Substitutions in a nanobody directed at a Flavobacteriales papain fold toxin domain

The starting design is a nanobody (VHH) that sets its three CDR loops and part of its framework against a helix and neighbouring loops of a papain fold toxin domain-containing protein from Flavobacteriales. All structures and outcomes here are computed rather than measured, and real binding may differ.

Target sequence: MKGEILTLRSETDYIWSNTFNQTITKNSEHVAVKVGNIVYDNLFPKWIEYSKWLMDLEVGRYPVPMPTITPF

Starting nanobody, numbered sequentially along the chain: QVQLVETGGGLVQAGGSLRLSCAASGNNSSLNYMGWYRQAPGKQRELVAAIWKRRRAYYADSVQGRFTISRDNAKNAVYLQMNSLTPEDTAVYFCNADNYPDYPSYDYDEYWGQGTQVTVSS

Folding the sequences together gives this model.
């Protein structure tokens, strides 16, 4: 199964989650796996659609740039 | 199971306003995420606005400042006030909801409405 590792690196110490209404990291980094349009992330017990994942974690909006993508 | 029913679509002149409503029916009081997507002919479905149970709102850049999302948690209803409409806003608008759990996690369920047409004439 082909996939991509998504690595978020906040320009501050923090990444916020809209679902949990709180920060989810204090060390700037969060990692998830994307297969097709589906993201597997320990925060979300099953899976989350990629666009909802981006929206939840405010990805692509300061302070969280778009992810670094590493194919595997 | 949850059913989402959209209302409020229609035809409007550019510069006008519409208010969309979406009510969730069924036995589910745990909806966390509610939102609106739209799809124009020949284009991919795109996010318009979203709101979480704690009322944090998120807007696509193209609608920021013109559209306002709100929700009534007691009714499991979400609303989209659309102002300053342009022909580029013409699309079928879909209500979407899921039960994204608070931490720790519950089972994930996602629901979509059948859509309501919004047409903005120039």
């Amino acid at each position: 199964m082909k996939g991509e590792i998504l690595t978020l690196r906040s320009e501050t110490d923090y990444i916020w989650s809209n679902t949990f209404n709180q920060t989810i990291t204090k060390n700037s980094e969060h990692v998830a796996v994307k297969v097709g349009n589906i993201v597997y992330d320990n925060l979300f017990p099953k899976w989350i659609e990629y666009s909802k994942w981006l929206m939840d974690l405010e990805v692509g909006r300061y302070p969280v740039p778009m992810p670094t993508i590493t194919p595997f | 199971q949850v059913q989402l029913v959209e209302t409020g679509g229609g035809l409007v002149q550019a510069g006008g306003s519409l208010r969309l409503s979406c009510a969730a029916s069924g036995n589910n009081s745990s909806l966390n995420y509610m939102g609106w997507y739209r799809q124009a002919p020949g284009k991919q479905r795109e996010l318009v606005a979203a709101i979480w149970k704690r009322r944090r709102a998120y807007y696509a850049d193209s609608v920021q400042g013109r559209f306002t999302i709100s929700r009534d948690n007691a009714k499991n209803a979400v609303y989209l006030q659309m102002n300053s409409l342009t022909p580029e806003d013409t699309a079928v608008y879909f209500c979407n909801a899921d039960n994204y759990p608070d931490y720790p996690s519950y089972d994930y369920d996602e629901y979509w409405g059948q859509g309501t047409q919004v047409t903005v004439s120039s």

On the target helix, Met55 is surrounded by binder Tyr33, Leu47, Ala50, Trp52 and Tyr58. Target Lys52 forms salt bridges with binder Asp98 and Glu110 and a hydrogen bond with binder Asn96. CDR2 also reaches target Asn18, Asn21, Glu58 and Arg61, while CDR3 lies along the target loop from Phe44 to Ile48. Each trial alters the parent sequence, meaning the best binder design so far.

Trial 1 combines Y100K and D107E in CDR3. Tyr100 rests against target Thr19, Phe44 and Ile48, while Asp107 has no stable partner. The variant's predicted grip is far looser than before. It cannot be placed reliably, so lost packing at position 100 is only a possible cause.

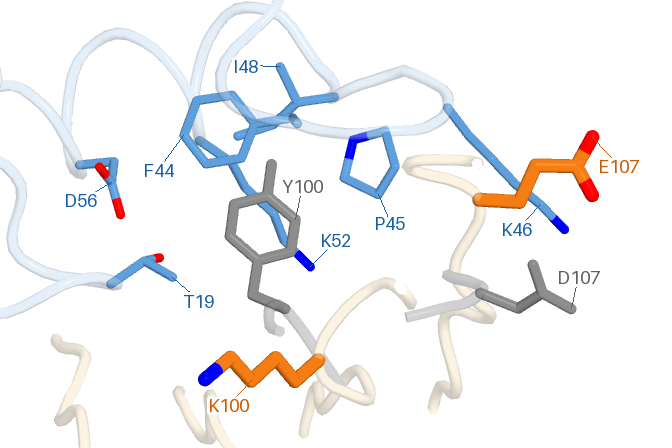
Y100K and D107E laid onto the parent pose near target Thr19, Phe44 and Ile48, with old side chains gray, new ones orange and target residues blue. Dashes in these pictures mark polar contacts in a single prediction; the text follows the consensus of the predictions, so the two can differ.

Trial 2 pairs D98S with Y100T, changing an acid bridged to target Lys52 and the same tyrosine. The pair is expected to worsen binding. No dependable pose emerges, but serine cannot supply the charge that complements the lysine, which may contribute.

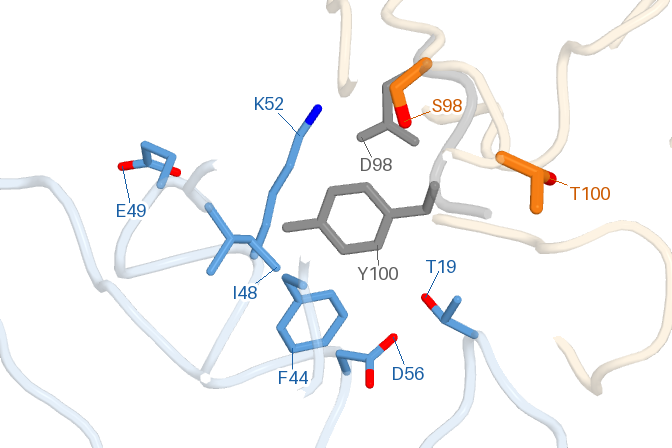
Y100T and D98S laid onto the parent pose near target Phe44, Ile48 and Lys52.

Trial 3 introduces N32M in CDR1 and Y59N in CDR2. Asn32 grazes target Thr19, and the Tyr59 backbone hydrogen-bonds to target Arg61. Modelled engagement of the target wanes. The placement is uncertain, and the old contacts offer no clear explanation.

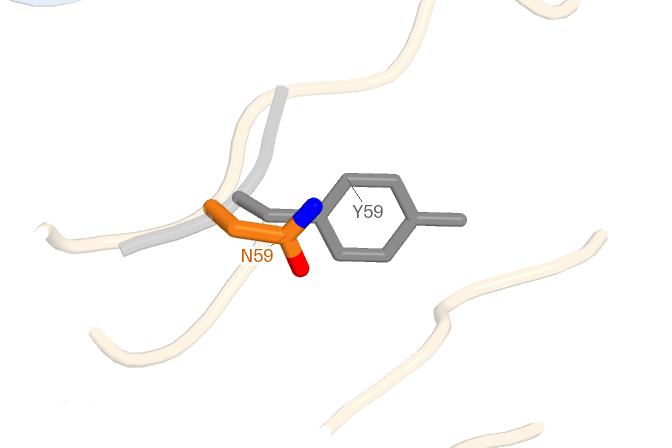
Y59N, with no target residue near enough to be drawn.

Trial 4 makes R56Y, Y58F and Y100R. In CDR2, Arg56 touches target Trp16 and Tyr58 lies against target Met55, Glu58 and Arg61, while Tyr100 covers the target's Phe44 patch. Predicted affinity is roughly retained, and the parent sequence stays. Phe58 and Arg100 keep the old partners, although Arg100 nears the like charge of target Lys52. Tyr56 only brushes target Asn18, and binder Pro104 gains target Phe20, Leu43 and Pro45. Arginine's long chain apparently can stand in for a ring, though gains may be offsetting losses.

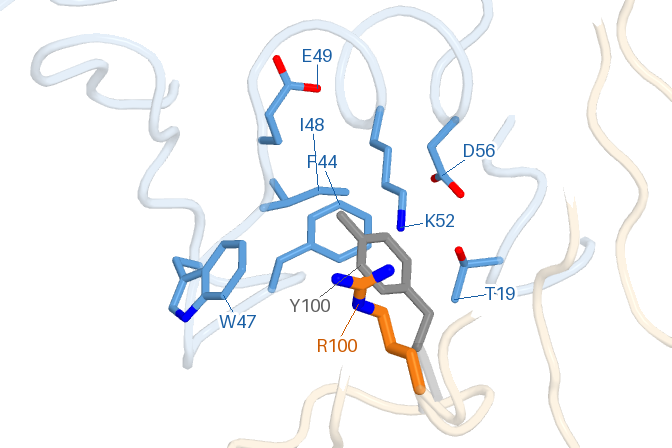
Y100R beside target Thr19, Phe44, Ile48 and Lys52.

Trial 5 joins W52E in CDR2 to D102V in CDR3. Trp52 contacts target Asn18 and Met55 and hydrogen-bonds to Thr19, while Asp102 skims target Phe20. Against the parent sequence, the computed result is far worse. There is no reliable pose, plausibly because a carboxylate is costly to bury beside methionine.

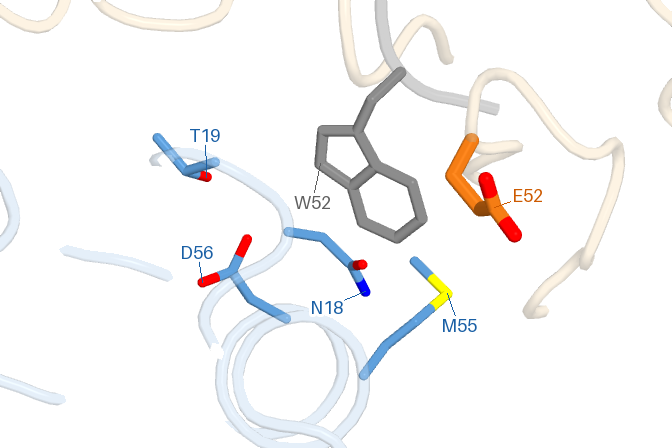
W52E beside target Asn18, Thr19, Met55 and Asp56.

Trial 6 makes Y33L in CDR1 and R54Y in CDR2. Tyr33 leans on target Lys52 and Met55, and Arg54 on target Asn21. Once both are introduced, the nanobody becomes a tighter predicted binder and the new parent sequence. Leu33 keeps only target Lys52, and Tyr54 keeps Asn21. Binder Ala50, Asn96 and Tyr108 lose interactions, so the contacts do not explain the gain.

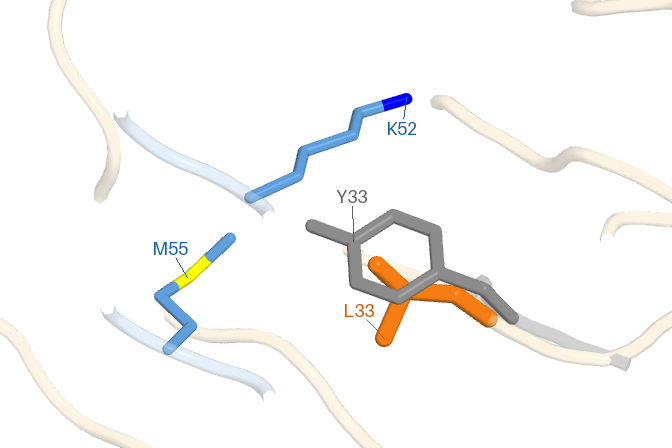
Y33L beside target Lys52 and Met55.

Trial 7 combines R56L, Y58T and Y100K. Arg56 now touches target Asn18 and forms a salt bridge with Glu58, and Tyr58 meets target Met55 and Arg61. Tyr100 contacts target Phe44 and Ile48 and hydrogen-bonds to the backbone of Lys46 and Trp47. The variant's modelled grip is far looser. No pose is trustworthy, perhaps because a salt bridge and two rings disappear together.

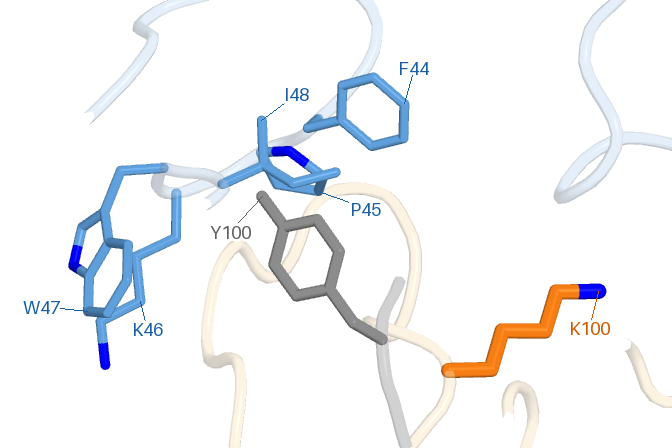
Y100K laid onto the parent pose beside the target loop from Phe44 to Ile48.

Trial 8 applies Y54F, Y58N and Y100F to the tyrosines facing target Asn21, Met55 and Phe44, respectively. This set tends to worsen predicted binding. Phe54 keeps its partner, but Asn58 and binder Asp61 both lose target Arg61, and Phe100 leaves the loop for target Thr19. The smaller side chain at 58 and the missing hydroxyl at 100 may both matter.

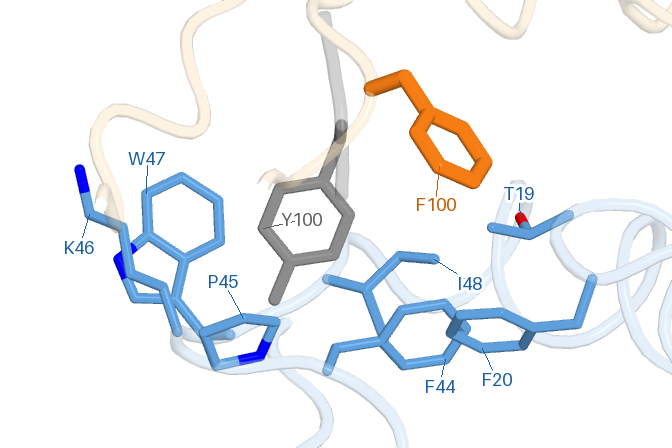
Y100F beside target Thr19, Phe44, Lys46 and Trp47.

Trial 9 makes Y100Q and P101G. Tyr100 holds the target's Phe44 loop by packing and hydrogen bonds, and Pro101 rests on target Thr19 and Pro45. Computed engagement strengthens, and both substitutions enter the parent sequence. Gln100 contacts target Phe44, while Gly101 only grazes Thr19 and Phe20. Binder Ala50 regains target Met55, and binder Tyr54 adds a hydrogen bond to the backbone of target Asn18. A more flexible CDR3 may let CDR2 settle closer.

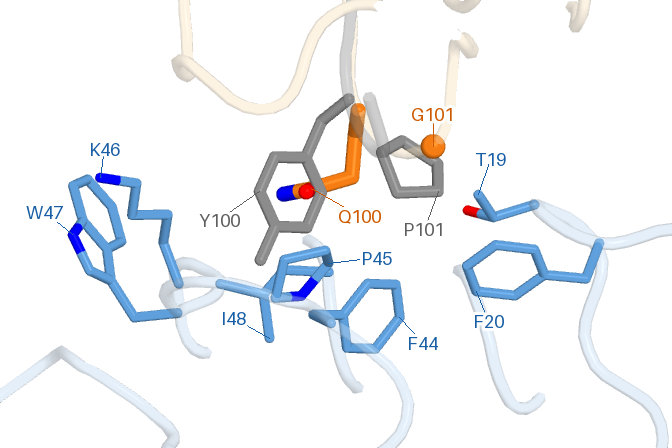
Y100Q and P101G beside target Thr19, Phe20, Phe44 and Pro45.

Trial 10 pairs W52F with K53S in CDR2. Trp52 lies against target Asn18, Thr19 and Met55, whereas Lys53 has no lasting contact. Predicted affinity falls far below that of the parent sequence. Without a reliable pose, the effect of a smaller ring cannot be separated from an indirect role of the lysine.

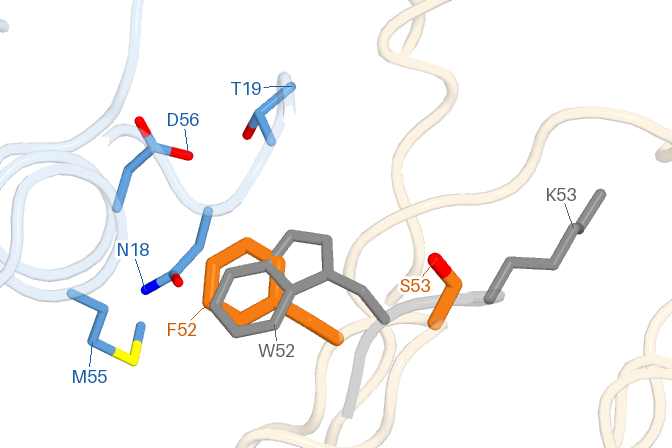
W52F and K53S near target Asn18, Thr19 and Met55.

Trial 11 introduces S30K in CDR1 and Y58F. Ser30 has no regular partner, and Tyr58 touches target Met55, Glu58 and Arg61. Relative to the parent sequence, the prediction is far worse. Lys30 finds no partner and Phe58 keeps only Met55, while binder Trp52 loses target Thr19 and binder Tyr54 loses target Asn18. CDR2 seems to loosen, although Phe58 keeps its contacts in trial 4, so the missing hydroxyl is not a sufficient explanation.

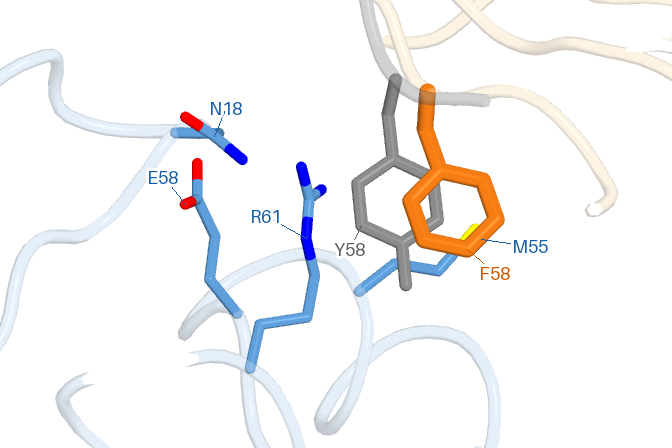
Y58F beside target Met55, Glu58 and Arg61.

Trial 12 combines R56H, D98R and E110Q. Arg56 bonds to target Asn18 and Glu58, and both CDR3 acids pair with target Lys52. With these substitutions, the nanobody becomes a far weaker predicted binder. It adopts a different pose, with His56 at target Trp16 and Glu58, Arg98 just reaching target Tyr62, and Gln110 unpartnered. Turning the lysine's acidic surroundings positive probably disfavors the original pose.

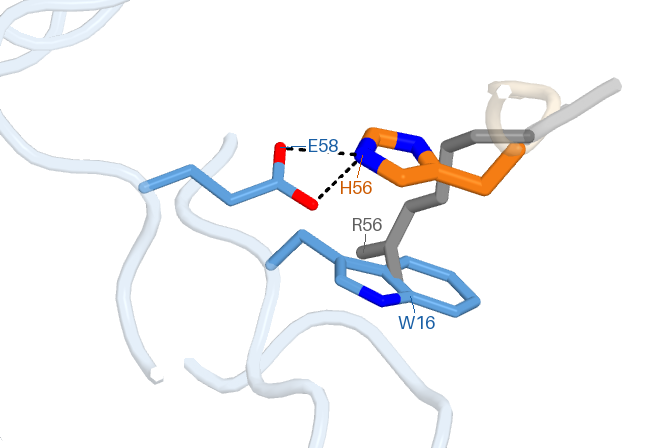
R56H near target Trp16 and Glu58, with the parent binder laid onto the new pose.

Trial 13 makes Y54L and D98G. Tyr54 contacts target Asn18 and Asn21, and Asp98 bridges to target Lys52. The expected grip is looser than before. Leu54 meets target Phe20 and Asn21 without the backbone hydrogen bond, and Gly98 has no stable contact. Binder Asn96 also releases target Lys52, and binder Arg56 loses its salt bridge. These polar losses likely outweigh new hydrogen bonds from binder Asn32 and Trp52.

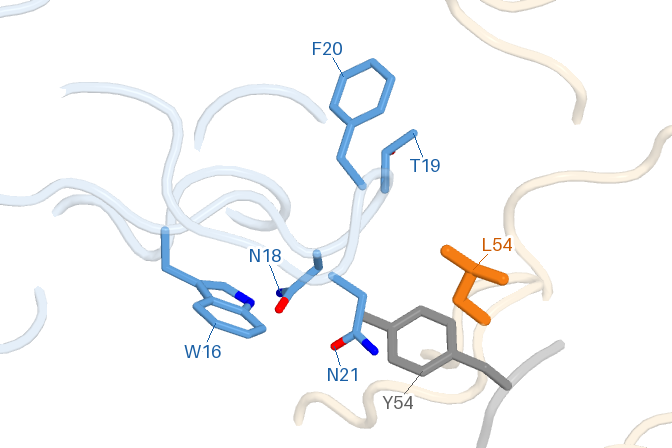
Y54L beside target Asn18, Phe20 and Asn21.

Trial 14 concerns A50G in CDR2 and Y103L in CDR3, where the old residues touch target Met55 and Phe20, respectively. The pair leaves predicted binding about the same and is not carried forward. Both contacts fade, while binder Leu33 gains target Lys52 and Met55, which may compensate.

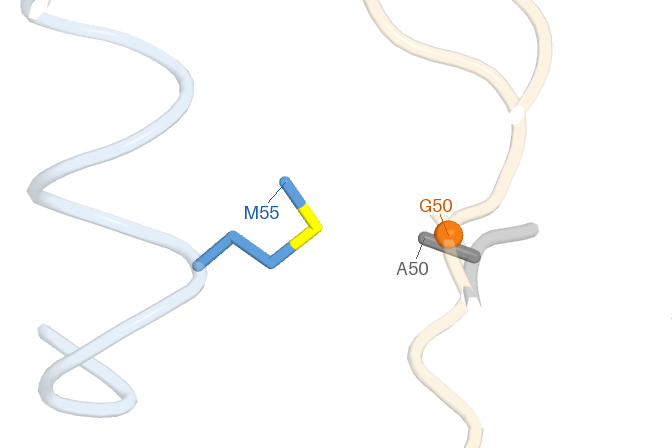
A50G beside target Met55.

Trial 15 applies Y58R and D98N to the ring over target Met55, Glu58 and Arg61 and to an acid paired with target Lys52. Computed affinity is greatly diminished. Arg58 gains a salt bridge with target Glu58 but sits near the positive Arg61, which loses its bonds to binder Tyr59 and Asp61. Asn98 scarcely reaches the lysine. Repulsion at one site and lost attraction at the other are plausible causes.

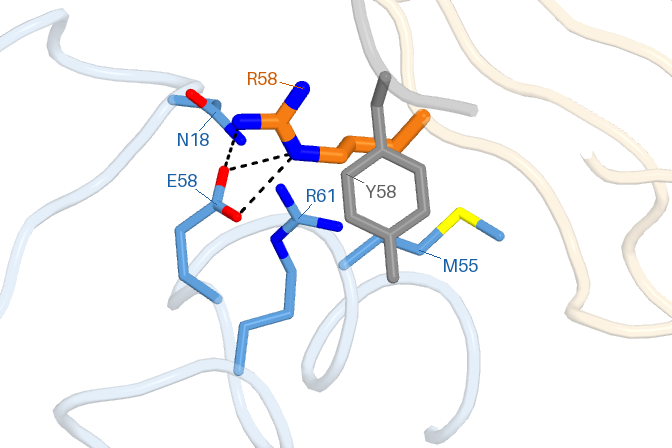
Y58R beside target Met55, Glu58 and Arg61.

Trial 16 combines A50S, R56L and Y58I. Ala50 and Tyr58 flank target Met55, and Arg56 bonds to target Asn18 and Glu58. Compared with the parent sequence, modelled binding is far worse. The variant has no settled placement, but losing both the ring and the salt bridge, as in trial 7, may be responsible.

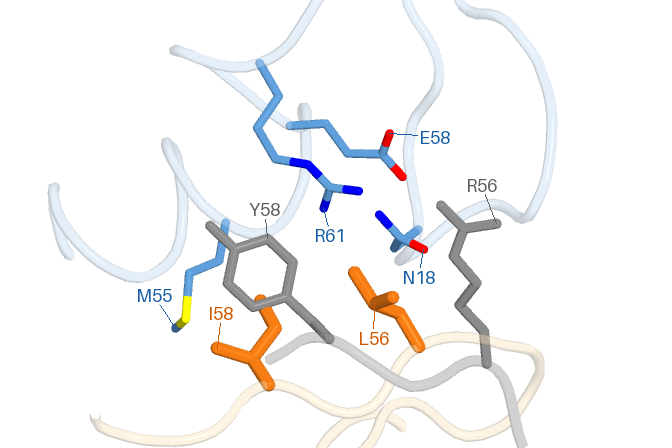
Y58I and R56L near target Asn18, Met55, Glu58 and Arg61.

Trial 17 makes W52F, Y54N and Y58F. Trp52 touches target Asn18, Thr19 and Met55, Tyr54 meets Asn18 and Asn21, and Tyr58 covers Met55, Glu58 and Arg61. Once these are introduced, the nanobody becomes a tighter predicted binder, and all three are kept. Phe52 lies against target Asn18, Met55 and Asp56, and Phe58 retains the tyrosine's partners. Asn54 preserves the backbone hydrogen bond and adds others to target Asn18 and Asn21, though binder Tyr59 and Asp61 release target Arg61. Pairing amide with amide may help, but no substitution is isolated. W52F and Y58F also appear in poorer variants, so their effects probably depend on context.

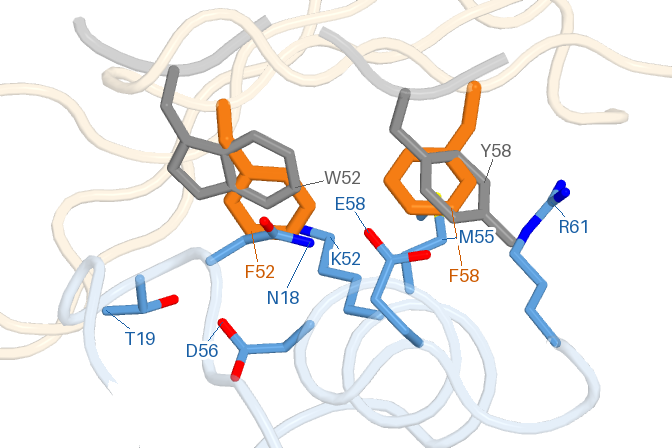
W52F and Y58F beside target Asn18, Met55, Asp56, Glu58 and Arg61.

The best design overall carries Y33L, W52F, R54N (by way of tyrosine), Y58F, Y100Q and P101G. It is predicted to bind far better than the starting design, and its interface is modelled with confidence.

Final sequence: QVQLVETGGGLVQAGGSLRLSCAASGNNSSLNLMGWYRQAPGKQRELVAAIFKNRRAFYADSVQGRFTISRDNAKNAVYLQMNSLTPEDTAVYFCNADNQGDYPSYDYDEYWGQGTQVTVSS

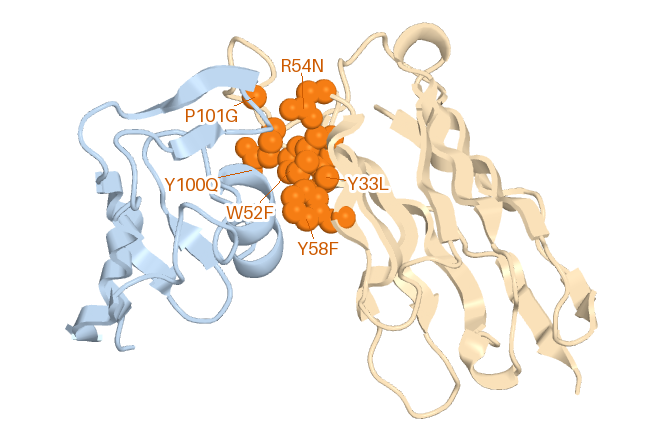
The final complex, with the target pale blue, the binder pale orange and side chains that differ from the start as orange spheres.

The predictions favor a nonpolar enclosure for target Met55, built from binder Leu47, a small residue at 50 and aromatic rings at 52 and 58. They also favor matched charges, with binder Asp98 and Glu110, supported by Asn96, at target Lys52, and binder Arg56 at target Glu58. Neutral hydrogen-bonding side chains suit the edges, where binder Asn32 meets target Thr19, binder Asn54 meets target Asn18 and Asn21, and binder Gln100, followed by glycine, rests on target Phe44 and bonds to the Trp47 backbone. Because every trial changes several residues, these preferences remain inferences. With that caution, the predictions argue against removing the acid at binder position 98, placing an acid at 52, putting leucine at 56 or lysine at 100, or giving up the ring at 58.